# Nanobody variants against 2-C-methyl-D-erythritol 2,4-cyclodiphosphate synthase

The starting design was a 119-residue nanobody modelled against a largely helical face of bacterial 2-C-methyl-D-erythritol 2,4-cyclodiphosphate synthase.

Target sequence: MRVGIGFDAHRFTPGRPLVLGGVTIPYPLGLAGHSDADVILHALIDALLGAAAAGDIGRYFPPGEERYKGISSLKLLEKTKAILDERGYRVVNVDAVVVLEEPWLSNYRDEMREKIATVLSMDIEEVSIKAKTTEGLGFTGRKEGIAAYSVALLEKVDGGN

Starting nanobody: EVQLVESGGGVVQPGRSLRLSCAASGFTISSYIMSWVRQAPGKGLEWIGDILTGGDTEYNPSLKSLVTISRDDSTNTLYLQMNSLRAEDTAIYYCAKEDAPKLWQFDLWGKGTLVTVSS

A model of the two together, with the target as the first chain:
């Protein structure tokens, strides 16, 4: 069993859709970045790569390349799964905390869990996503951006088991 | 034999729609990220979009309102629907199977189908 942790934060910006956990959410602002800036999936990718001791998201998906502009973070997650498969890992469970004041995510969490579970070949019951405020404190409390933390548990599998 | 074969290209008037097909043999398309890529005369390759193994699609932002990618798993066929075609959409259109761990590295390509948008 191997554990990894990831963290990511992105600034709110106008003129972009808000994508969290692979789901486009109605909101006046999106998150800035070269990909779709999905802070939940970026933190999750770092957790998965960290658990495999394979580096971080920037090693495999460098920021600043024009061909990555607007890329779906679900695609990045699928590529991360392929990296884990090549190294003989399966994902046991994942957990994430997203920190934001708004929008409310309760209506979208099960869809996020389903998309993640599909990409990682997991049961939805092994994927947990929680949303928290900071009670108005700090940059997320001032609605300047969104932060996310994720942990992932991997298990080594050597083919045909 | 493992291959991809595009069809449905041809000459089409501006403003019209066209649906391209990509028939796969020798592998199951739903097991891989499948992509559409085009090359206009004298230009480099331009990624149009893809469909992920779970069925979610993503698109080049400059083309997002004009194209739709779908897949029929029962016929092992990938589709590209293009709407409101313009002269700048004249290109050879390829379907491609993406190499699993590397972004935009394609290990299998079709031969391409030519689309000419001309009045």
């Amino acid at each position: 069993m191997r554990v990894g942790i990831g963290f990511d934060a992105h600034r709110f910006t106008p003129g972009r859709p808000l994508v969290l956990g692979g789901v486009t959410i109605p909101y006046p602002l999106g998150l800035a970045g070269h990909s779709d800036a999905d802070v939940i999936l970026h933190a999750l990718i770092d957790a998965l790569l960290g658990a495999a001791a394979a580096g971080d998201i920037g090693r495999y998906f460098p920021p600043g390349e024009e061909r990555y502009k607007g890329i779906s973070s679900l695609k990045l997650l699928e590529k991360t799964k392929a990296i884990l498969d090549e190294r003989g890992y399966r994902v046991v469970n994942v957990d994430a905390v997203v920190v934001l004041e708004e929008p409310w995510l309760s209506n979208y969490r099960d869809e996020m869990r389903e998309k993640i579970a599909t990409v990682l070949s997991m049961d939805i019951e092994e994927v947990s996503i929680k949303a928290k405020t900071t009670e108005g404190l700090g940059f997320t409390g001032r609605k300047e951006g969104i932060a996310a933390y994720s942990v992932a548990l991997l298990e080594k599998v050597d083919g045909g088991n | 034999e493992v291959q991809l074969v595009e069809s449905g290209g041809g000459v089409v008037q501006p403003g019209r729609s066209l649906r391209l097909s990509c028939a796969a043999s020798g592998f199951t398309i739903s097991s891989y990220i499948m992509s559409w890529v085009r090359q206009a005369p004298g230009k480099g390759l331009e990624w149009i979009g893809d469909i992920l193994t779970g069925g979610d699609t993503e698109y080049n932002p400059s083309l997002k309102s004009l194209v739709t990618i779908s897949r029929d798993d029962s016929t092992n066929t990938l589709y590209l629907q293009m709407n409101s075609l313009r002269a700048e959409d004249t290109a050879i259109y390829y379907c491609a199977k993406e190499d699993a761990p590397k972004l935009w590295q394609f290990d299998l390509w079709g031969k391409g189908t030519l689309v000419t948008v001309s009045s």

Residues are numbered sequentially along each chain, without an antibody numbering scheme. CDR1 rested on target K75 and E78, while CDR2 met S72, L74, K75, E78 and K115. CDR3 spanned the helical surface from K75 to E86 and reached the loop residues F61, R67, Y68 and I71.

All structures and binding outcomes here came from computation, and none was measured. Each mutant was compared with the parent sequence, meaning the best design at that point.

## 1. Position 56

The edit was D to L at position 56 in CDR2, where the aspartate lay against target L74 and formed a salt bridge with K115. It was predicted to weaken binding and was dropped. The mutant could not be placed reliably on the target, but leucine's inability to pair with a lysine's charge offered a plausible explanation.

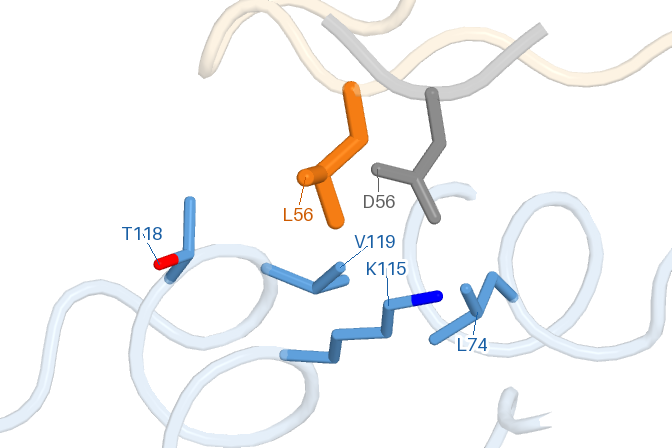
D to L at position 56, with the old side chain in gray, the new one in orange, and target L74, K115, T118 and V119 in blue. The close-ups each come from a single predicted structure, whose polar contacts are dashed; the text goes by what most predictions agree on, which may be fewer bonds.

## 2. Position 101

In CDR3, P to T at position 101 replaced a proline resting on target A82, I83 and E86. The mutant was predicted to bind better and became the parent sequence. Threonine touched the same residues, so the contacts did not explain the gain.

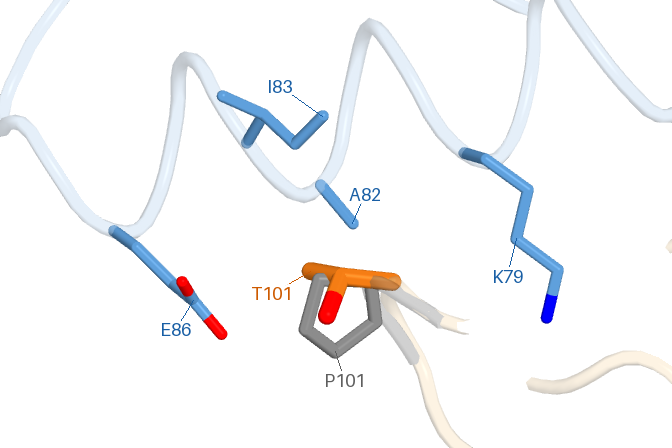
P to T at position 101, beside target K79, A82, I83 and E86.

## 3. Position 101

T to H at position 101 exchanged the threonine lying on target A82, I83 and E86. This was predicted to impair binding severely, and threonine stayed. Histidine still touched A82 and I83 but lost E86, suggesting that its larger ring fitted this helical surface poorly.

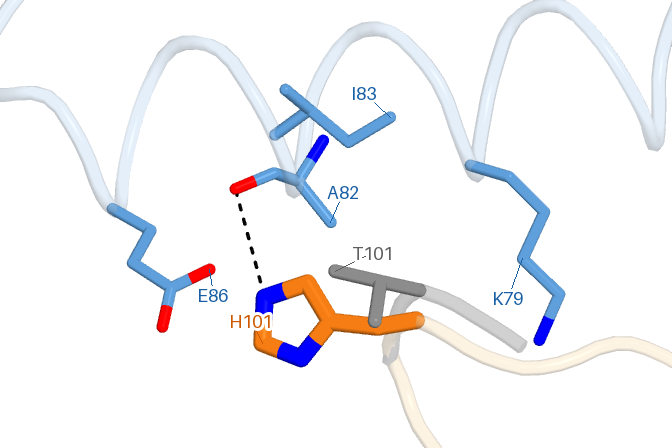
T to H at position 101, with target K79, A82, I83 and E86.

## 4. Position 52

L to W at position 52 enlarged a CDR2 side chain that sat against target L74 and K75. The edit was predicted to be highly damaging and was discarded. No dependable bound arrangement emerged, perhaps because the indole was too bulky for the space leucine occupied.

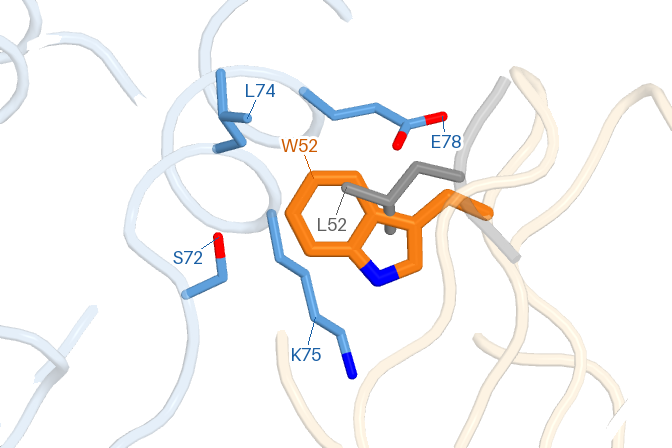
L to W at position 52, near target S72, L74, K75 and E78.

## 5. Position 53

The edit was T to H at position 53, where threonine leaned on target E78 and hydrogen-bonded to it through both backbone and side chain. The mutant was predicted to bind worse and was set aside. Histidine kept the packing and backbone bond, but its side chain bonded to the backbone of target T118 instead of E78. The threonine hydroxyl's bond to the carboxylate was probably worth more.

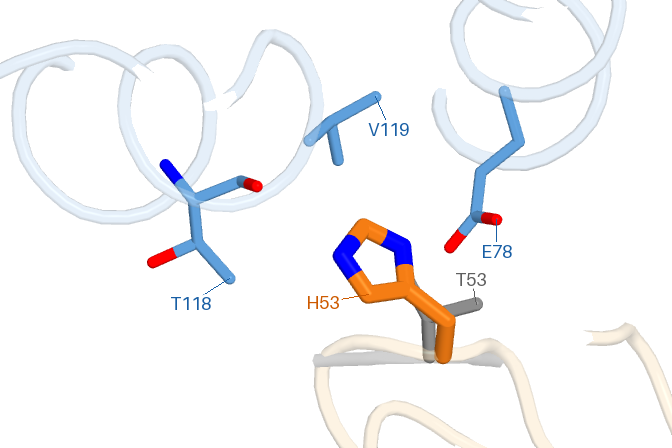
T to H at position 53, with target E78, T118 and V119.

## 6. Positions 50 and 52

This mutant combined D to N at position 50 with L to G at position 52. The aspartate had formed a salt bridge with target K75, and the leucine had covered L74 and K75. The pair was predicted to destabilize the complex greatly and was not kept. The binding geometry was uncertain, and the loss of charge could not be separated from the loss of hydrophobic packing.

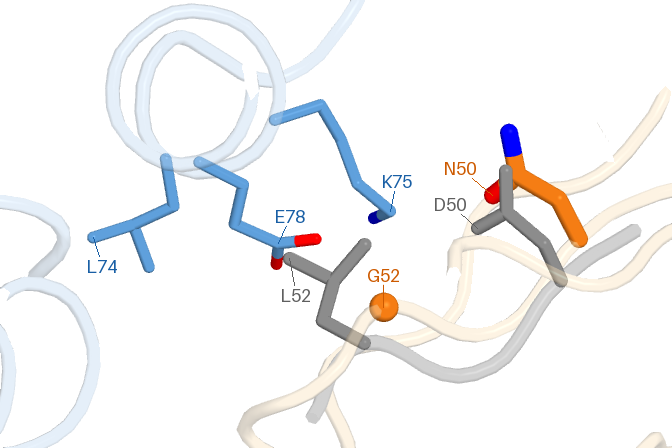
D to N at position 50 and L to G at position 52, near target L74, K75 and E78.

## 7. Position 98

E to Y at position 98 replaced a CDR3 glutamate that formed salt bridges with target K75 and K79 and lay along the latter. It was predicted to weaken binding sharply, so glutamate remained. Although the mutant's placement was unreliable, a neutral aromatic ring seemed a poor substitute for a carboxylate between these lysines.

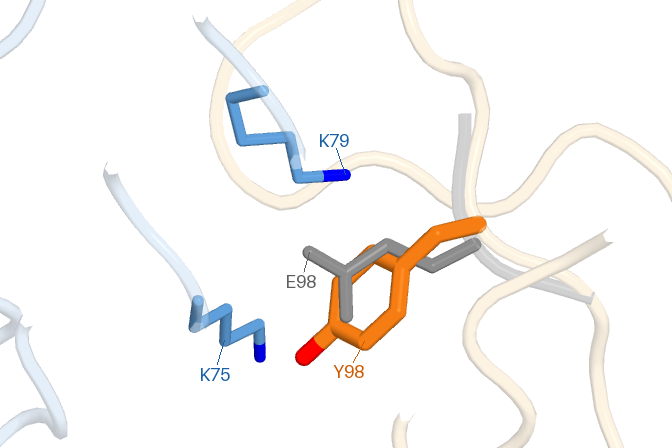
E to Y at position 98, overlaid on the pose of the parent sequence, with target K75 and K79.

## 8. Positions 54 and 56

G to N at position 54 accompanied D to I at position 56. The glycine had grazed target E78 and T118, while the aspartate had touched L74 and paired with K115. The mutant was predicted to bind far worse and was dropped.

Asparagine reached target T118 and V119, and isoleucine retained L74 without the salt bridge. Binder E58 gained packing and a hydrogen bond with target S72 but lost its salt bridge to K75. The lost charge pairs may have outweighed the gains, though neither edit was isolated.

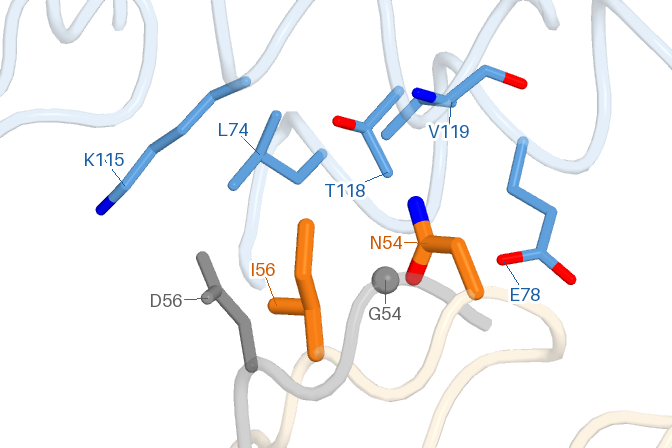
G to N at position 54 and D to I at position 56, with target L74, E78, K115, T118 and V119.

## 9. Position 103

L to P at position 103 altered a CDR3 leucine nestled among target F61, Y68, I71, K75, L76 and K79. It was predicted to impair binding, and leucine was retained. Proline reached only F61, Y68 and K79, and binder K102 lost its backbone hydrogen bond to K79. The compact ring probably underfilled this largely hydrophobic patch and constrained the loop.

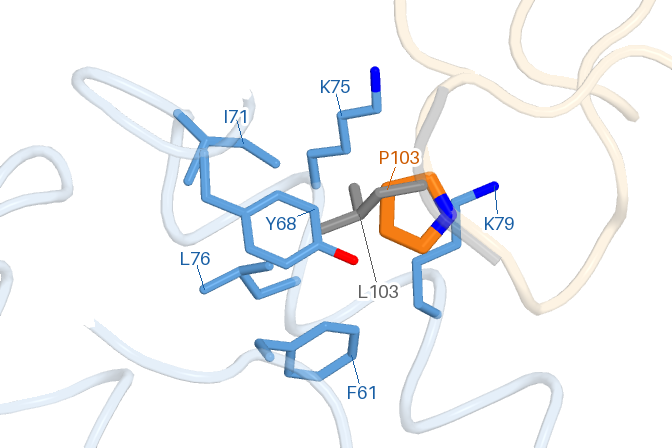
L to P at position 103, among target F61, Y68, I71, K75, L76 and K79.

## 10. Position 100

A to P at position 100 changed a CDR3 residue that only brushed target K79 and A82. The edit was predicted to be tolerated without clear benefit, leaving the parent sequence unchanged. Proline made similarly faint contact with E78, K79 and A82, consistent with a peripheral role.

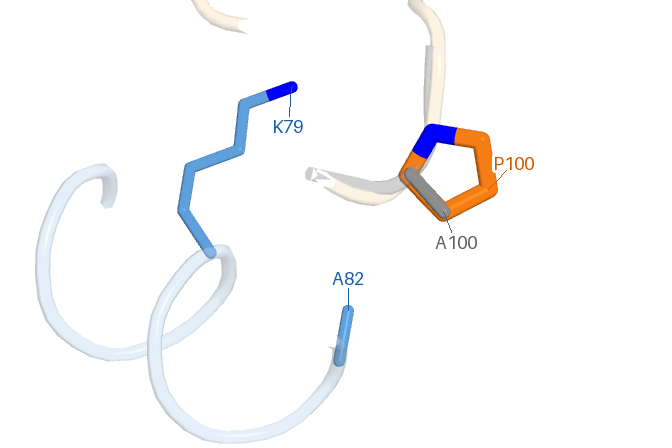
A to P at position 100, beside target K79 and A82.

## 11. Position 50

D to G at position 50 removed the CDR2 side chain's salt bridge with target K75. This was predicted to improve binding and was carried forward. Glycine had no persistent contact with the target, and binder L103 lost its packing against target Y68. These contact changes left the improvement unexplained.

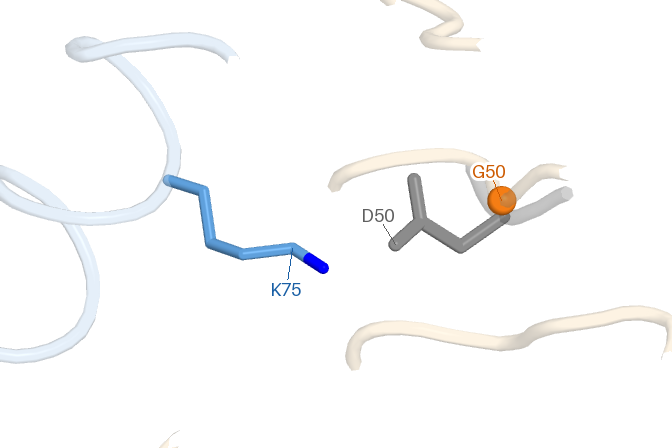
D to G at position 50, beside target K75.

## 12. Position 54

G to I at position 54 added a side chain where glycine had scarcely reached target T118. It was predicted to stabilize the complex and entered the parent sequence. Isoleucine settled against L74, T118 and V119, and its backbone hydrogen-bonded to E78. Covering this mostly nonpolar patch likely supplied much of the gain.

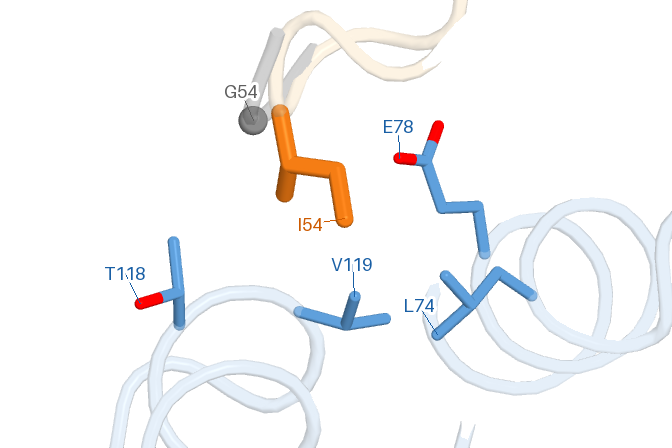
G to I at position 54, with target L74, E78, T118 and V119.

## 13. Position 54

I to A at position 54 shortened the residue that contacted target L74, T118 and V119 and bonded through its backbone to E78. The edit was predicted to be strongly damaging and was rejected. Alanine kept only a glancing contact with T118, supporting the inference that this patch needed a side chain with greater reach.

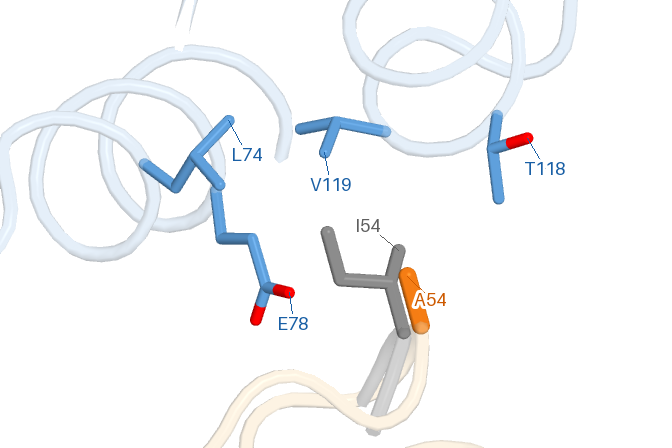
I to A at position 54, near target L74, E78, T118 and V119.

## 14. Positions 33 and 50

I to Q at position 33 in CDR1 was paired with G to D at position 50. The isoleucine had rested on target K75, while the glycine had no lasting partner. Together the edits were predicted to strengthen binding, and both were kept.

Glutamine still lay against target K75 and hydrogen-bonded to its backbone and side chain, as well as to E78 and K79. Aspartate restored the salt bridge to K75. Binder W104 traded contact with target R67 for K75, and binder K102 lost its backbone bond to K79. The polar network plausibly suited this charged surface, but neither edit could be credited alone.

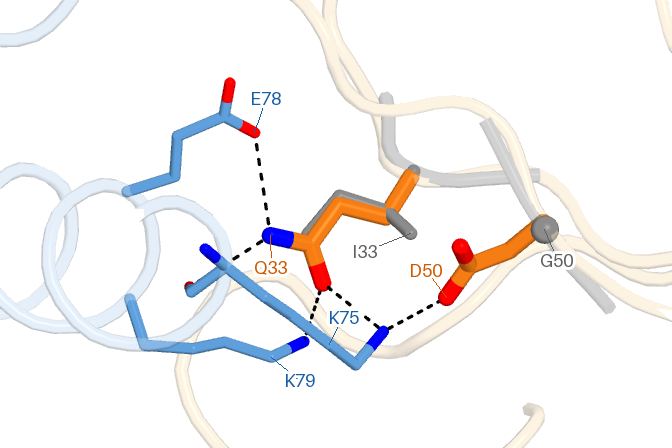
I to Q at position 33 and G to D at position 50, with target K75, E78 and K79.

## 15. Position 54

I to M at position 54 replaced the branched side chain lying on target L74, T118 and V119. It was predicted to leave binding about the same, and isoleucine stayed. Methionine preserved the L74 and V119 contacts and the backbone bond to E78, touching K115 in place of T118. Either sizeable hydrophobic residue apparently served.

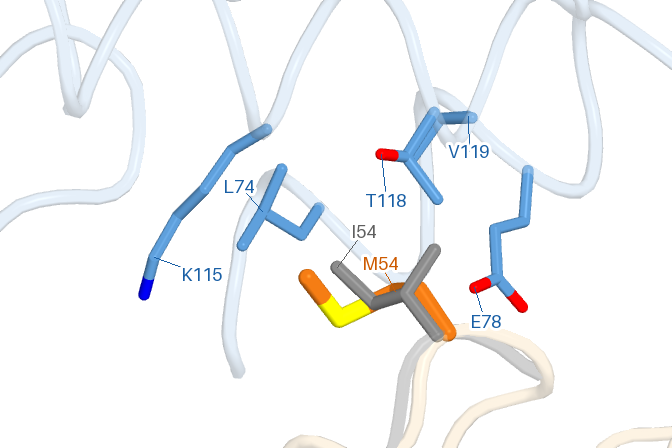
I to M at position 54, with target L74, E78, K115, T118 and V119.

## The final design and the target's preferences

The best design was mutant 14, which was predicted to bind far better than the start, with a confidently modelled interface. Its net edits were I to Q at position 33, G to I at position 54 and P to T at position 101.

Final nanobody: EVQLVESGGGVVQPGRSLRLSCAASGFTISSYQMSWVRQAPGKGLEWIGDILTIGDTEYNPSLKSLVTISRDDSTNTLYLQMNSLRAEDTAIYYCAKEDATKLWQFDLWGKGTLVTVSS

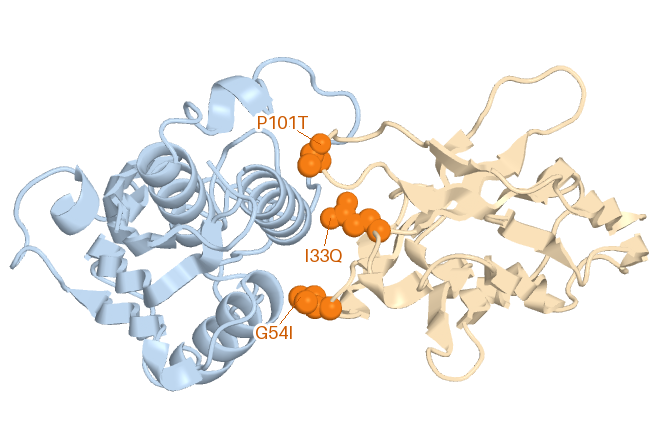
The final complex, with the target in pale blue, the binder in pale orange and side chains differing from the start as orange spheres.

The predictions favored polar and acidic partners for the target's charged residues: binder E98 between target K75 and K79, T53 bonded to E78, and D56 paired with K115. Binder Q33 and D50 were favored together, although glycine was preferred at position 50 while position 33 held isoleucine, so a salt bridge did not guarantee a benefit.

Around this charged center, the predictions favored hydrophobic side chains of suitable size: leucine at 52 against target L74 and K75, isoleucine or methionine at 54 against L74 and V119, and leucine at 103 against F61, I71 and L76. Threonine was the best residue tried at 101, and position 100 accepted alanine or proline. The predictions argued against replacing the acids at 56 and 98 with nonpolar or aromatic residues, placing bulky rings at 52, 53 or 101, leaving a very small residue at 54, or putting proline at 103.